User: The target is the flagellar assembly factor FliW from Pseudomonadota, or possibly one domain of it.

Target sequence: MQAMTQQTTTAPASQTISDNQGASMMSEPMHSDVSHKDGATLTFNTRFGTVELREDRLLEFPQGLFGFRECTQFGLAKLPSVEGSPLLLLQCVNQPSIAFLVADPSQLGVDITKDDISEALAETSMSASDTQFLTILTLYDQGDSYYLTANLKAPVLINSANRTGQQFIFSNKSYSTQHKL

Starting minibinder, 67 residues: SSRDLEVEPQIIRLTDGKALVLFRAQSKTPSPNRRFKVKIIEVEDTPEGLEEAYRLFREWKREVLAQ

Predicted starting complex, target first:
């Protein structure tokens, strides 16, 4: 849970998926409450408050996310009570209880090399001007403190030209799936 | 140097009576290699919890400015 929900721990089934690529690429989702449709707008009650998504701006994730392959439709939203935050919410529409806290890594002072960005764009056949890179953030409770990690190894790439998204794994082995912020 | 950093807390209120507090430090001068340091904590969304957040922020700020 990126925003530490009281019900979200890492003890459930996601912890049984150990260090293989699938398990190490998985990030902890945030849970949203319920979706509500009002015309062309979907409403979700999240830990951050009420989030509204436009149906005509939803993103298709044909392959889902690692560990969440059935989550194929998302909306991207700003946090409702905050301005200027680098944190965004990636809300699953077809499974409303699932959402992810994400951020542009450049807003977190994290260095992804230009070579790695270019490789990802080439391998996905996307252009830089149409692509938004987002890293999934996970909040860990370490007893008397909390820390935030970013999955730098497996960012989310959003293609604004066709409104799709996918999770990509960098070939560079130096990136961590749990880079501490 | 550390005196060029903007060091500010951002409070993100949650619906369950908690708040996330984002500590963010960044260069005051816009540049392509702007330095950032972040930390996030969760506190109770009460006067007492926010006072704790500002105490932790002051500690964190001292650590950031000492680097």
């Amino acid at each position: 849970m990126q925003a530490m929900t009281q019900q979200t721990t890492t003890a459930p089934a996601s912890q049984t998926i150990s260090d293989n690529q699938g398990a190490s690429m998985m990030s902890e989702p945030m849970h949203s409450d319920v979706s509500h449709k009002d015309g062309a707008t979907l409403t979700f009650n999240t830990r951050f408050g009420t989030v509204e998504l436009r149906e005509d701006r939803l993103l298709e994730f044909p392959q889902g996310l690692f560990g969440f392959r059935e989550c194929t439709q998302f909306g991207l939203a700003k946090l409702p009570s905050v301005e200027g935050s680098p944190l965004l919410l990636l809300q699953c529409v077809n499974q409303p209880s699932i959402a992810f806290l994400v951020a542009d890594p450049s807003q977190l002072g994290v260095d992804i090399t230009k070579d790695d960005i270019s490789e990802a764009l080439a391998e996905t056949s996307m252009s830089a001007s149409d692509t938004q890179f987002l890293t999934i953030l996970t909040l860990y409770d370490q007893g008397d403190s909390y820390y935030l990690t970013a999955n730098l190894k497996a960012p989310v790439l959003i293609n604004s030209a066709n409104r799709t998204g996918q999770q990509f794994i960098f070939s560079n082995k130096s990136y961590s799936t749990q880079h501490k912020l | 140097s550390s005196r060029d950093l903007e060091v500010e807390p951002q409070i993100i209120r949650l619906t369950d009576g908690k708040a996330l507090v984002l500590f963010r430090a960044q260069s005051k001068t816009p540049s392509p290699n702007r330095r950032f340091k972040v930390k996030i904590i969760e506190v109770e969304d009460t006067p007492e919890g926010l006072e704790e957040a500002y105490r932790l922020f002051r500690e964190w700020k001292r650590e950031v400015l000492a680097q």

Which part of the target is the site?

Reply: It spans the target's loops at T46 to G49 and L79 to L87, a helical stretch at S106 to L108 with G109 and D111 just beyond, strand residues L139 and Y146 to L148, and the terminal L181. All structures and binding outcomes here are computed by a model, not measured. Each trial is compared with the reference, the best design so far. At first that is the starting design, which the model cannot place reliably on the target.

User: Trial 1 is Q10M+L14R+F36L. What happens?

Reply: This design is less likely to bind, by the model. The substitutions lie in the binder's first and third strands. Neither version has a dependable pose, so contacts cannot explain the decline.

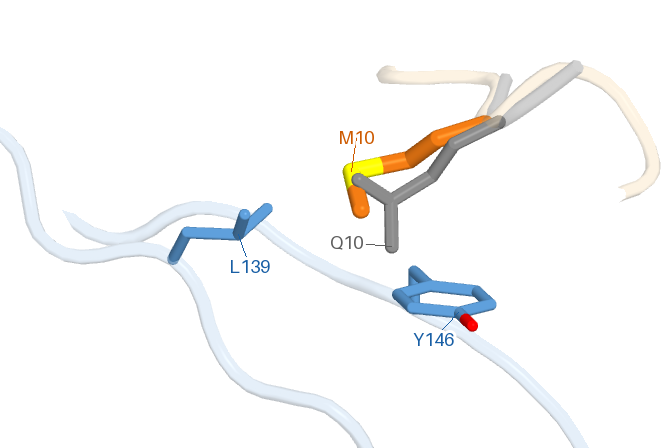
Q10M near target L139 and Y146, with the old binder laid onto the new pose, the old side chain gray, the new one orange and target residues blue. Each close-up shows one of several predicted models, with close polar atoms joined by dashes; the text counts only contacts that most of the models share.

User: What about K18D in trial 2?

Reply: It is predicted to bind more weakly. The substitution turns a positive charge negative in the binder's second strand, but the placement remains uncertain, so no particular target residue can be held responsible.

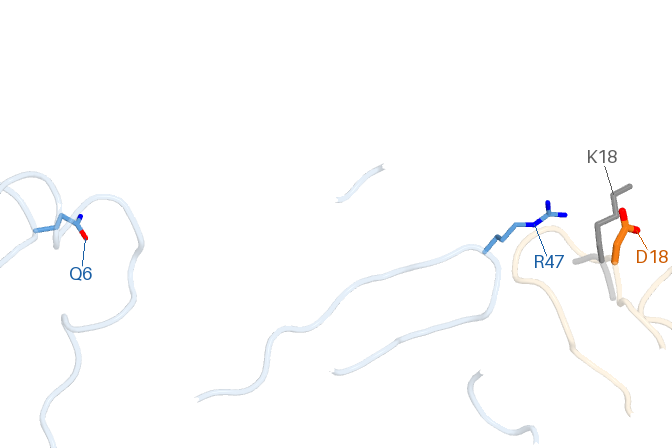
K18D with target Q6 and R47.

User: How does trial 3, K18E+L22Y+I40V, fare?

Reply: The modelled interaction gets weaker. The binder's second strand receives a charge reversal and an aromatic ring, while a third-strand side chain shrinks. There is no trustworthy pose to show which matters.

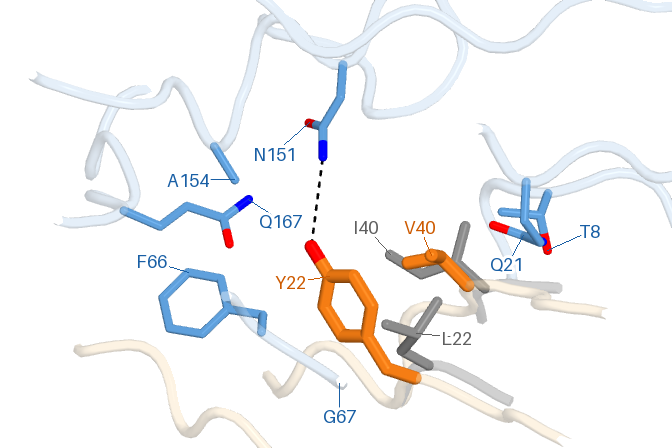
I40V and L22Y with target residues including F66, G67, N151 and A154, the old binder laid onto the new pose.

User: And I12V+L20I+E42R in trial 4?

Reply: Predicted binding is about the same. Two conservative hydrophobic substitutions and a charge reversal leave the binder without a settled position, and the starting design remains the reference.

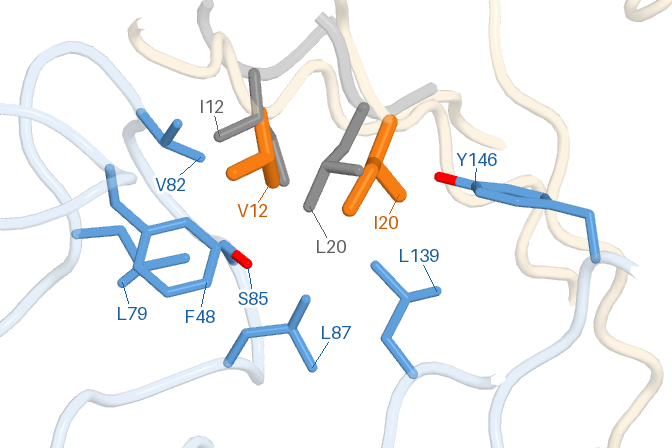
I12V and L20I with target residues including F48, L79, L87 and Y146.

User: Trial 5 is Q10Y. What does it do?

Reply: The design is far more likely to bind, by the model, and becomes the reference. A defined pose now appears, with binder Y10, in the first strand, resting against target V82, G84, S85 and P86. A broad, rigid ring plausibly suits this loop better than flexible glutamine, since glycine leaves the backbone accessible and valine and proline offer nonpolar surface.

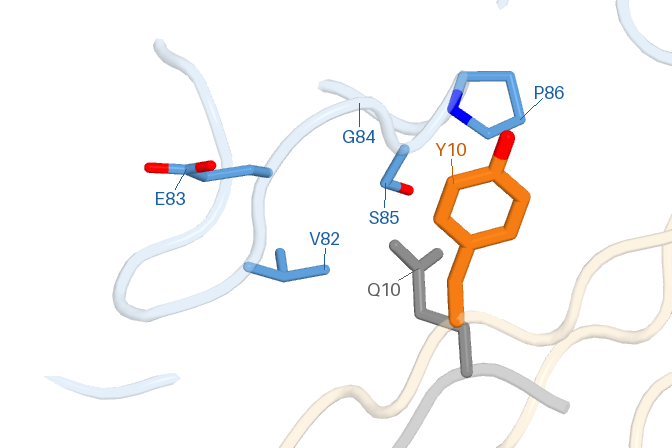
Q10Y with the target loop from V82 to P86.

User: What comes of Y10K+V38N in trial 6?

Reply: It is expected to be a much weaker binder. In the reference, binder Y10 covers the target loop around P86, and binder V38, in the third strand, meets target L181. With polar replacements at both, the pose becomes unreliable. Lost nonpolar packing is a likely cause, though the two effects cannot be separated.

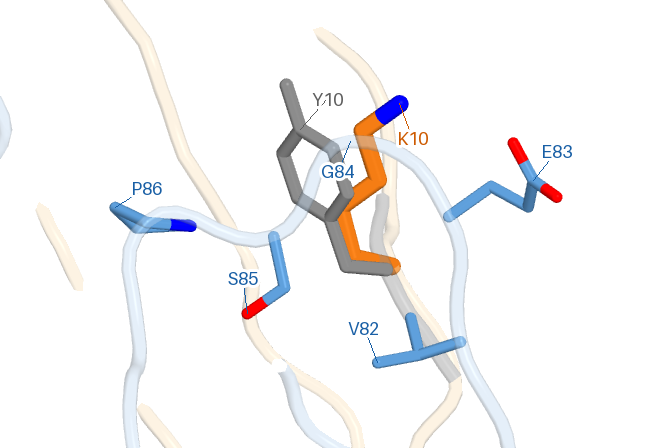
Y10K with target V82, E83, G84, S85 and P86.

User: How about L14N in trial 7?

Reply: The modelled interaction gets much weaker. Binder L14, in the first strand, lies against target R47 and F48, and with asparagine the model no longer settles on a pose. The two side chains are similar in size, which suggests that the target's phenyl ring and arginine stem favor a hydrophobic neighbor.

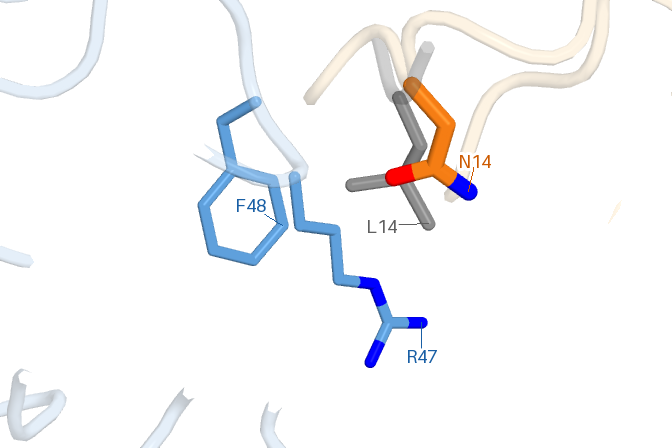
L14N with target R47 and F48.

User: Trial 8 is T15L+R24S+F36S. What is the result?

Reply: It is predicted to bind far more weakly. In the reference, the binder's loop residue T15 hydrogen-bonds to the backbone of target R47. Its second-strand R24 lies on target P86 and hydrogen-bonds to Q107, and its third-strand F36 covers target Q107 to G109. The variant has no dependable pose. Serine is probably too short to replace either large side chain, but no substitution is tested alone here.

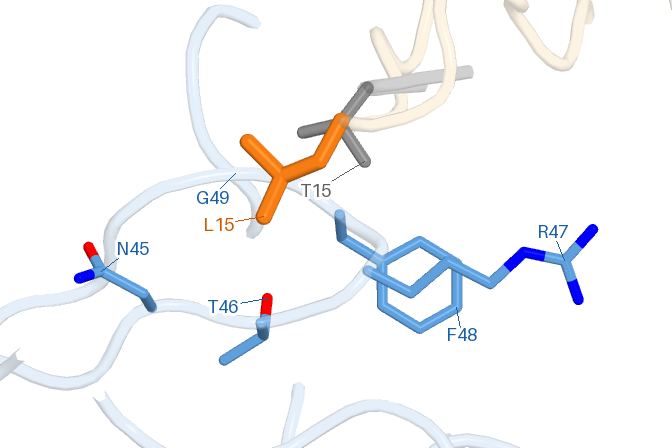
T15L with target N45 through G49.

User: What does I11V+R13K do in trial 9?

Reply: This design is predicted to bind more tightly, and both first-strand substitutions pass into the reference. Binder V11, like the isoleucine before it, only grazes target S81 and V82. Binder R13 has marginal contact with target R47 and F48, whereas K13 settles against target S81. That contact may help, although the gain belongs to the pair.

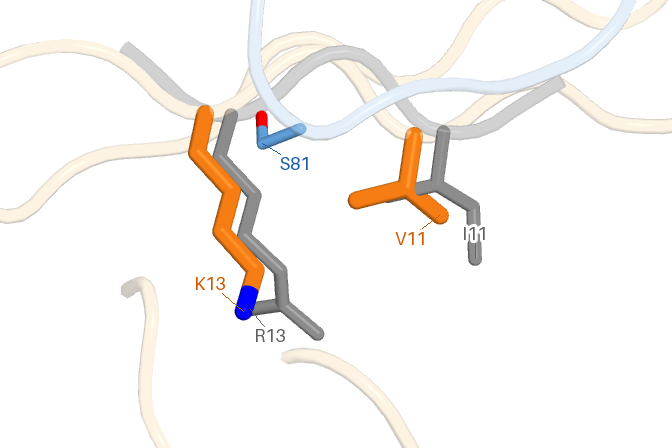
R13K and I11V with target S81.

User: And trial 10, Y10L+T15E+Q26Y?

Reply: By the model, it is much less likely to bind. It replaces the binder's ring on the target's V82 to P86 loop, its threonine beside target R47, and its second-strand Q26, which hydrogen-bonds to the backbone of target S106 and G109. No reliable pose remains. Losing the ring may contribute, but three parts of the interface change at once.

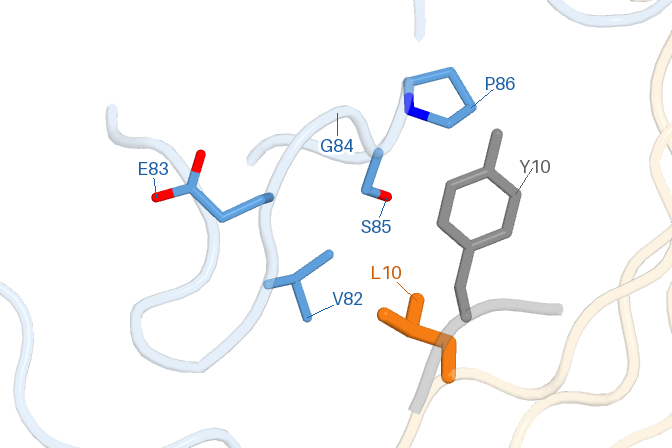
Y10L with target V82 through P86.

User: Trial 11 is F36Y. How does it compare?

Reply: It is expected to be a weaker binder. In the current reference, binder F36 nestles among target L108, G109 and L181, while tyrosine keeps only G109. The added hydroxyl seems poorly suited to this leucine-lined patch, and a new contact between binder L20 and target L139 does not make up for it.

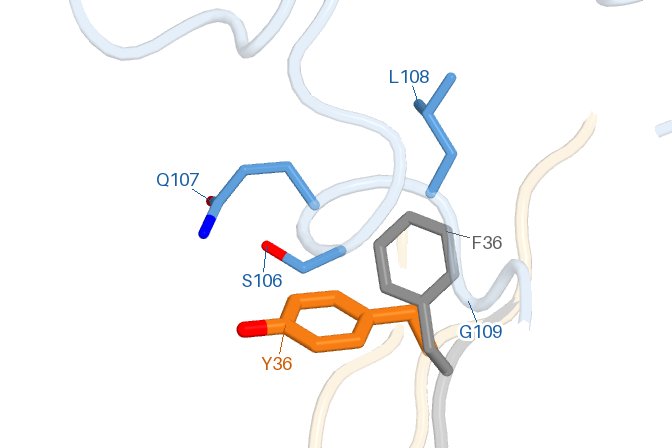
F36Y with target S106 through G109, the old binder laid onto the new pose.

User: What about R34F in trial 12?

Reply: The modelled interaction gets far weaker. The binder's loop residue R34 only brushes target S106, and phenylalanine finds no lasting partner. Elsewhere, binder I40 gains target L139 while binder L20 loses target Y146. These changes do not readily explain so large a drop. Arginine's charge may matter near target D111, but that is an inference.

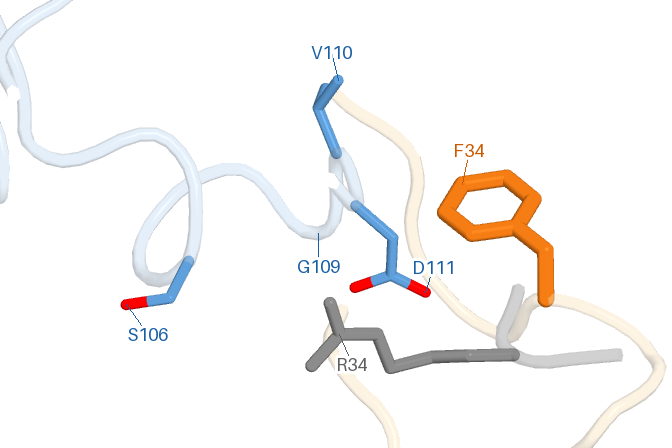
R34F with target S106, G109, V110 and D111.

User: How does Y10T fare in trial 13?

Reply: It is predicted to bind much more weakly. Where binder Y10 spans target V82, G84, S85 and P86, threonine reaches only S85. Binder L20 and V38 pick up target L139 and L108, respectively, without offsetting the loss. Threonine also carries a hydroxyl, so tyrosine's advantage probably lies in its ring and reach.

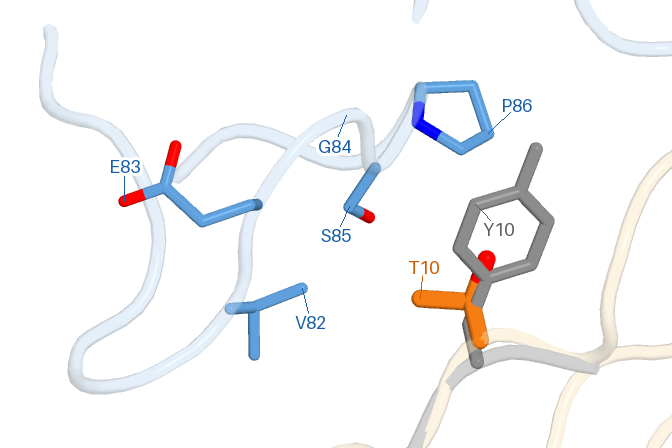
Y10T with the target's V82 to P86 loop.

User: Trial 14 is S31G. What follows?

Reply: The design is expected to be a stronger binder and becomes the reference. This binder loop position only skims target D111, before and after. The gains are elsewhere: binder L22 meets target L87, and binder R34 hydrogen-bonds to the backbone of target S106. Glycine allows backbone angles that serine disfavors, which may let the loop and nearby strands seat better.

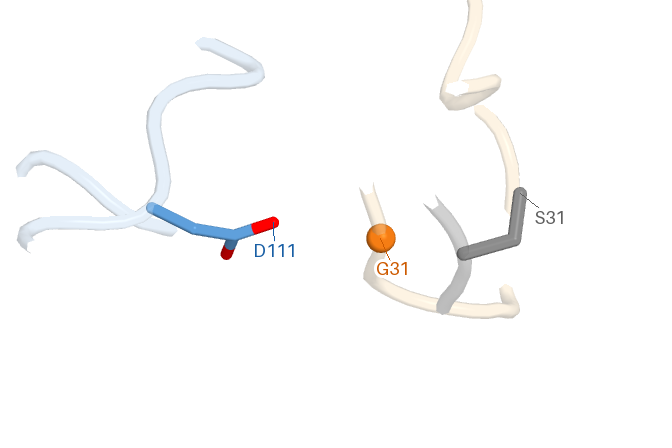
S31G with target D111.

User: What happens with R24V+Q26Y+R34P in trial 15?

Reply: It is far less likely to bind, by the model. In the reference, binder R24 hydrogen-bonds to target Q107, and binder Q26 to the backbone of target S106 and G109. Binder R34 bonds to target S106 and forms a salt bridge with D111. The variant cannot be placed with confidence, plausibly because this polar network is dismantled, though proline could also distort the loop.

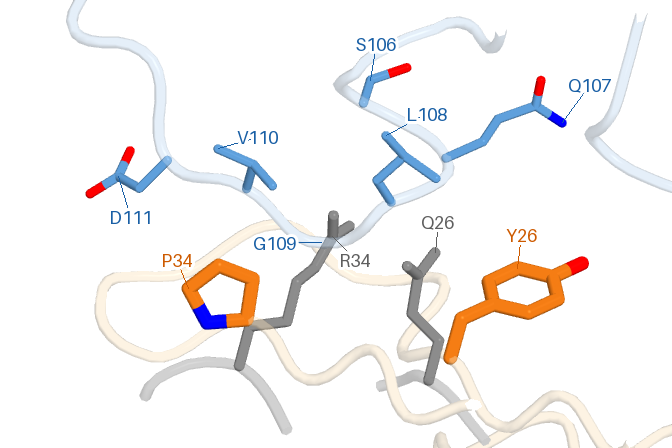
R34P and Q26Y with target S106 through D111.

User: And T15E+R24Q+G31S in trial 16?

Reply: The modelled interaction is about as strong as before, so the reference stays. The pose shifts, however. Binder E15 gives up threonine's backbone hydrogen bond with target R47 and just grazes T50. Binder Q24 bonds to target G84 and S85 instead of Q107, and binder S31 has no steady partner.

Elsewhere, binder Y10 loses target S85 and P86, and binder I12 loses target L79. In exchange, binder L20, Q26 and R34 gain target F48, G84 and Q107, respectively. The new contacts apparently balance the lost ones, so similar outcomes can hide different interfaces.

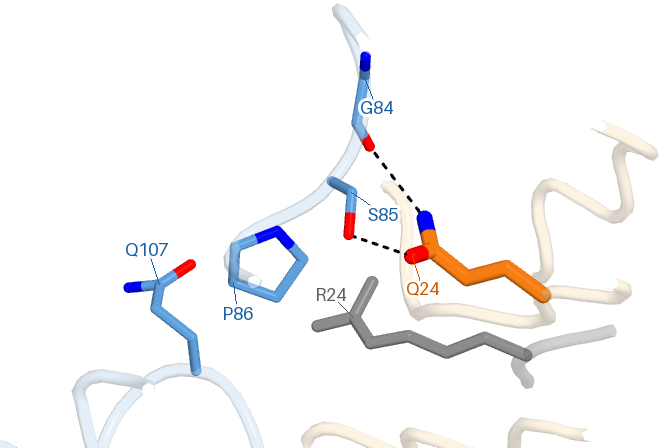
R24Q with target G84, S85, P86 and Q107.

User: Trial 17 is V7I+Q26L+V38L. How does it do?

Reply: It is predicted to bind more tightly and becomes the reference. Binder position 7, in the first strand, has no steady target contact either way. Binder L26 stays against target Q107 but gives up glutamine's hydrogen bonds, and binder L38 keeps valine's contact with target L181. Binder K13 and I40 gain packing with target S81 and Y147, respectively, while binder R34 loses its bond to target S106. Better packing may outweigh the lost hydrogen bonds, but no single substitution can take the credit.

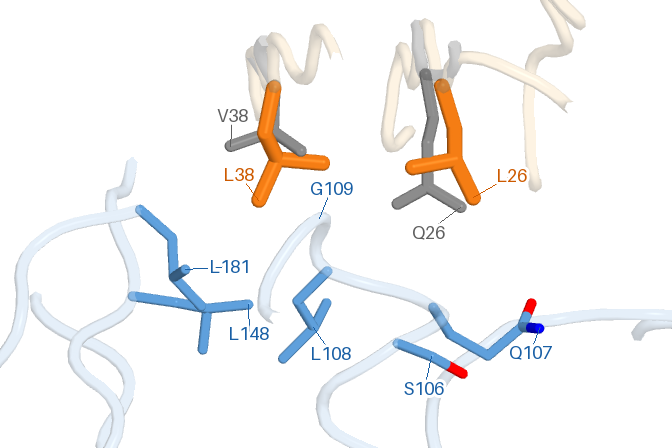
Q26L and V38L with target S106 through G109, L148 and L181.

User: Which design is best overall?

Reply: The one from trial 17, which carries V7I+Q10Y+I11V+R13K+Q26L+S31G+V38L. It is expected to be a far stronger binder than the start, and the model is confident of its interface.

Final sequence: SSRDLEIEPYVIKLTDGKALVLFRALSKTPGPNRRFKLKIIEVEDTPEGLEEAYRLFREWKREVLAQ

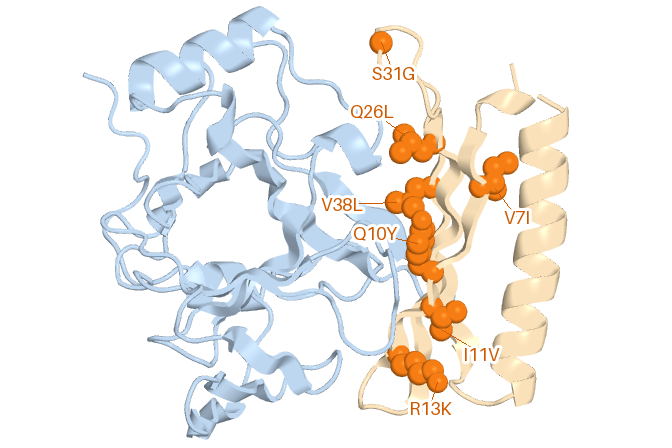
The whole final complex, with the target pale blue, the binder pale orange and side chains that differ from the start as orange spheres.

User: What does this target want from a binder?

Reply: The predictions favor a largely hydrophobic face of three strands, edged with polar contacts. Single substitutions give the clearest evidence. They favor binder Y10 on the target's V82 to P86 loop, binder L14 against target F48, binder F36 between target L108 and L181, binder R34 near target D111, and a flexible glycine at binder position 31.

Other preferences rest mainly on the final model. Nonpolar binder residues I12, L20, L22 and L38 meet target L79, Y146, L87 and L181, respectively. The backbones of binder T15 and I40 pair with those of target R47 and Y146, while binder R24 and E42 hydrogen-bond to target Q107 and Y146. Binder positions 15, 24 and 26 accept some alternatives in combination with other substitutions.

On the binder, the predictions argue against glutamine or threonine in place of the ring at 10, a polar amide at 14, an added hydroxyl at 36 and phenylalanine at 34. They also disfavor replacing the polar side chains at 24, 26 and 34 with more hydrophobic ones all at once.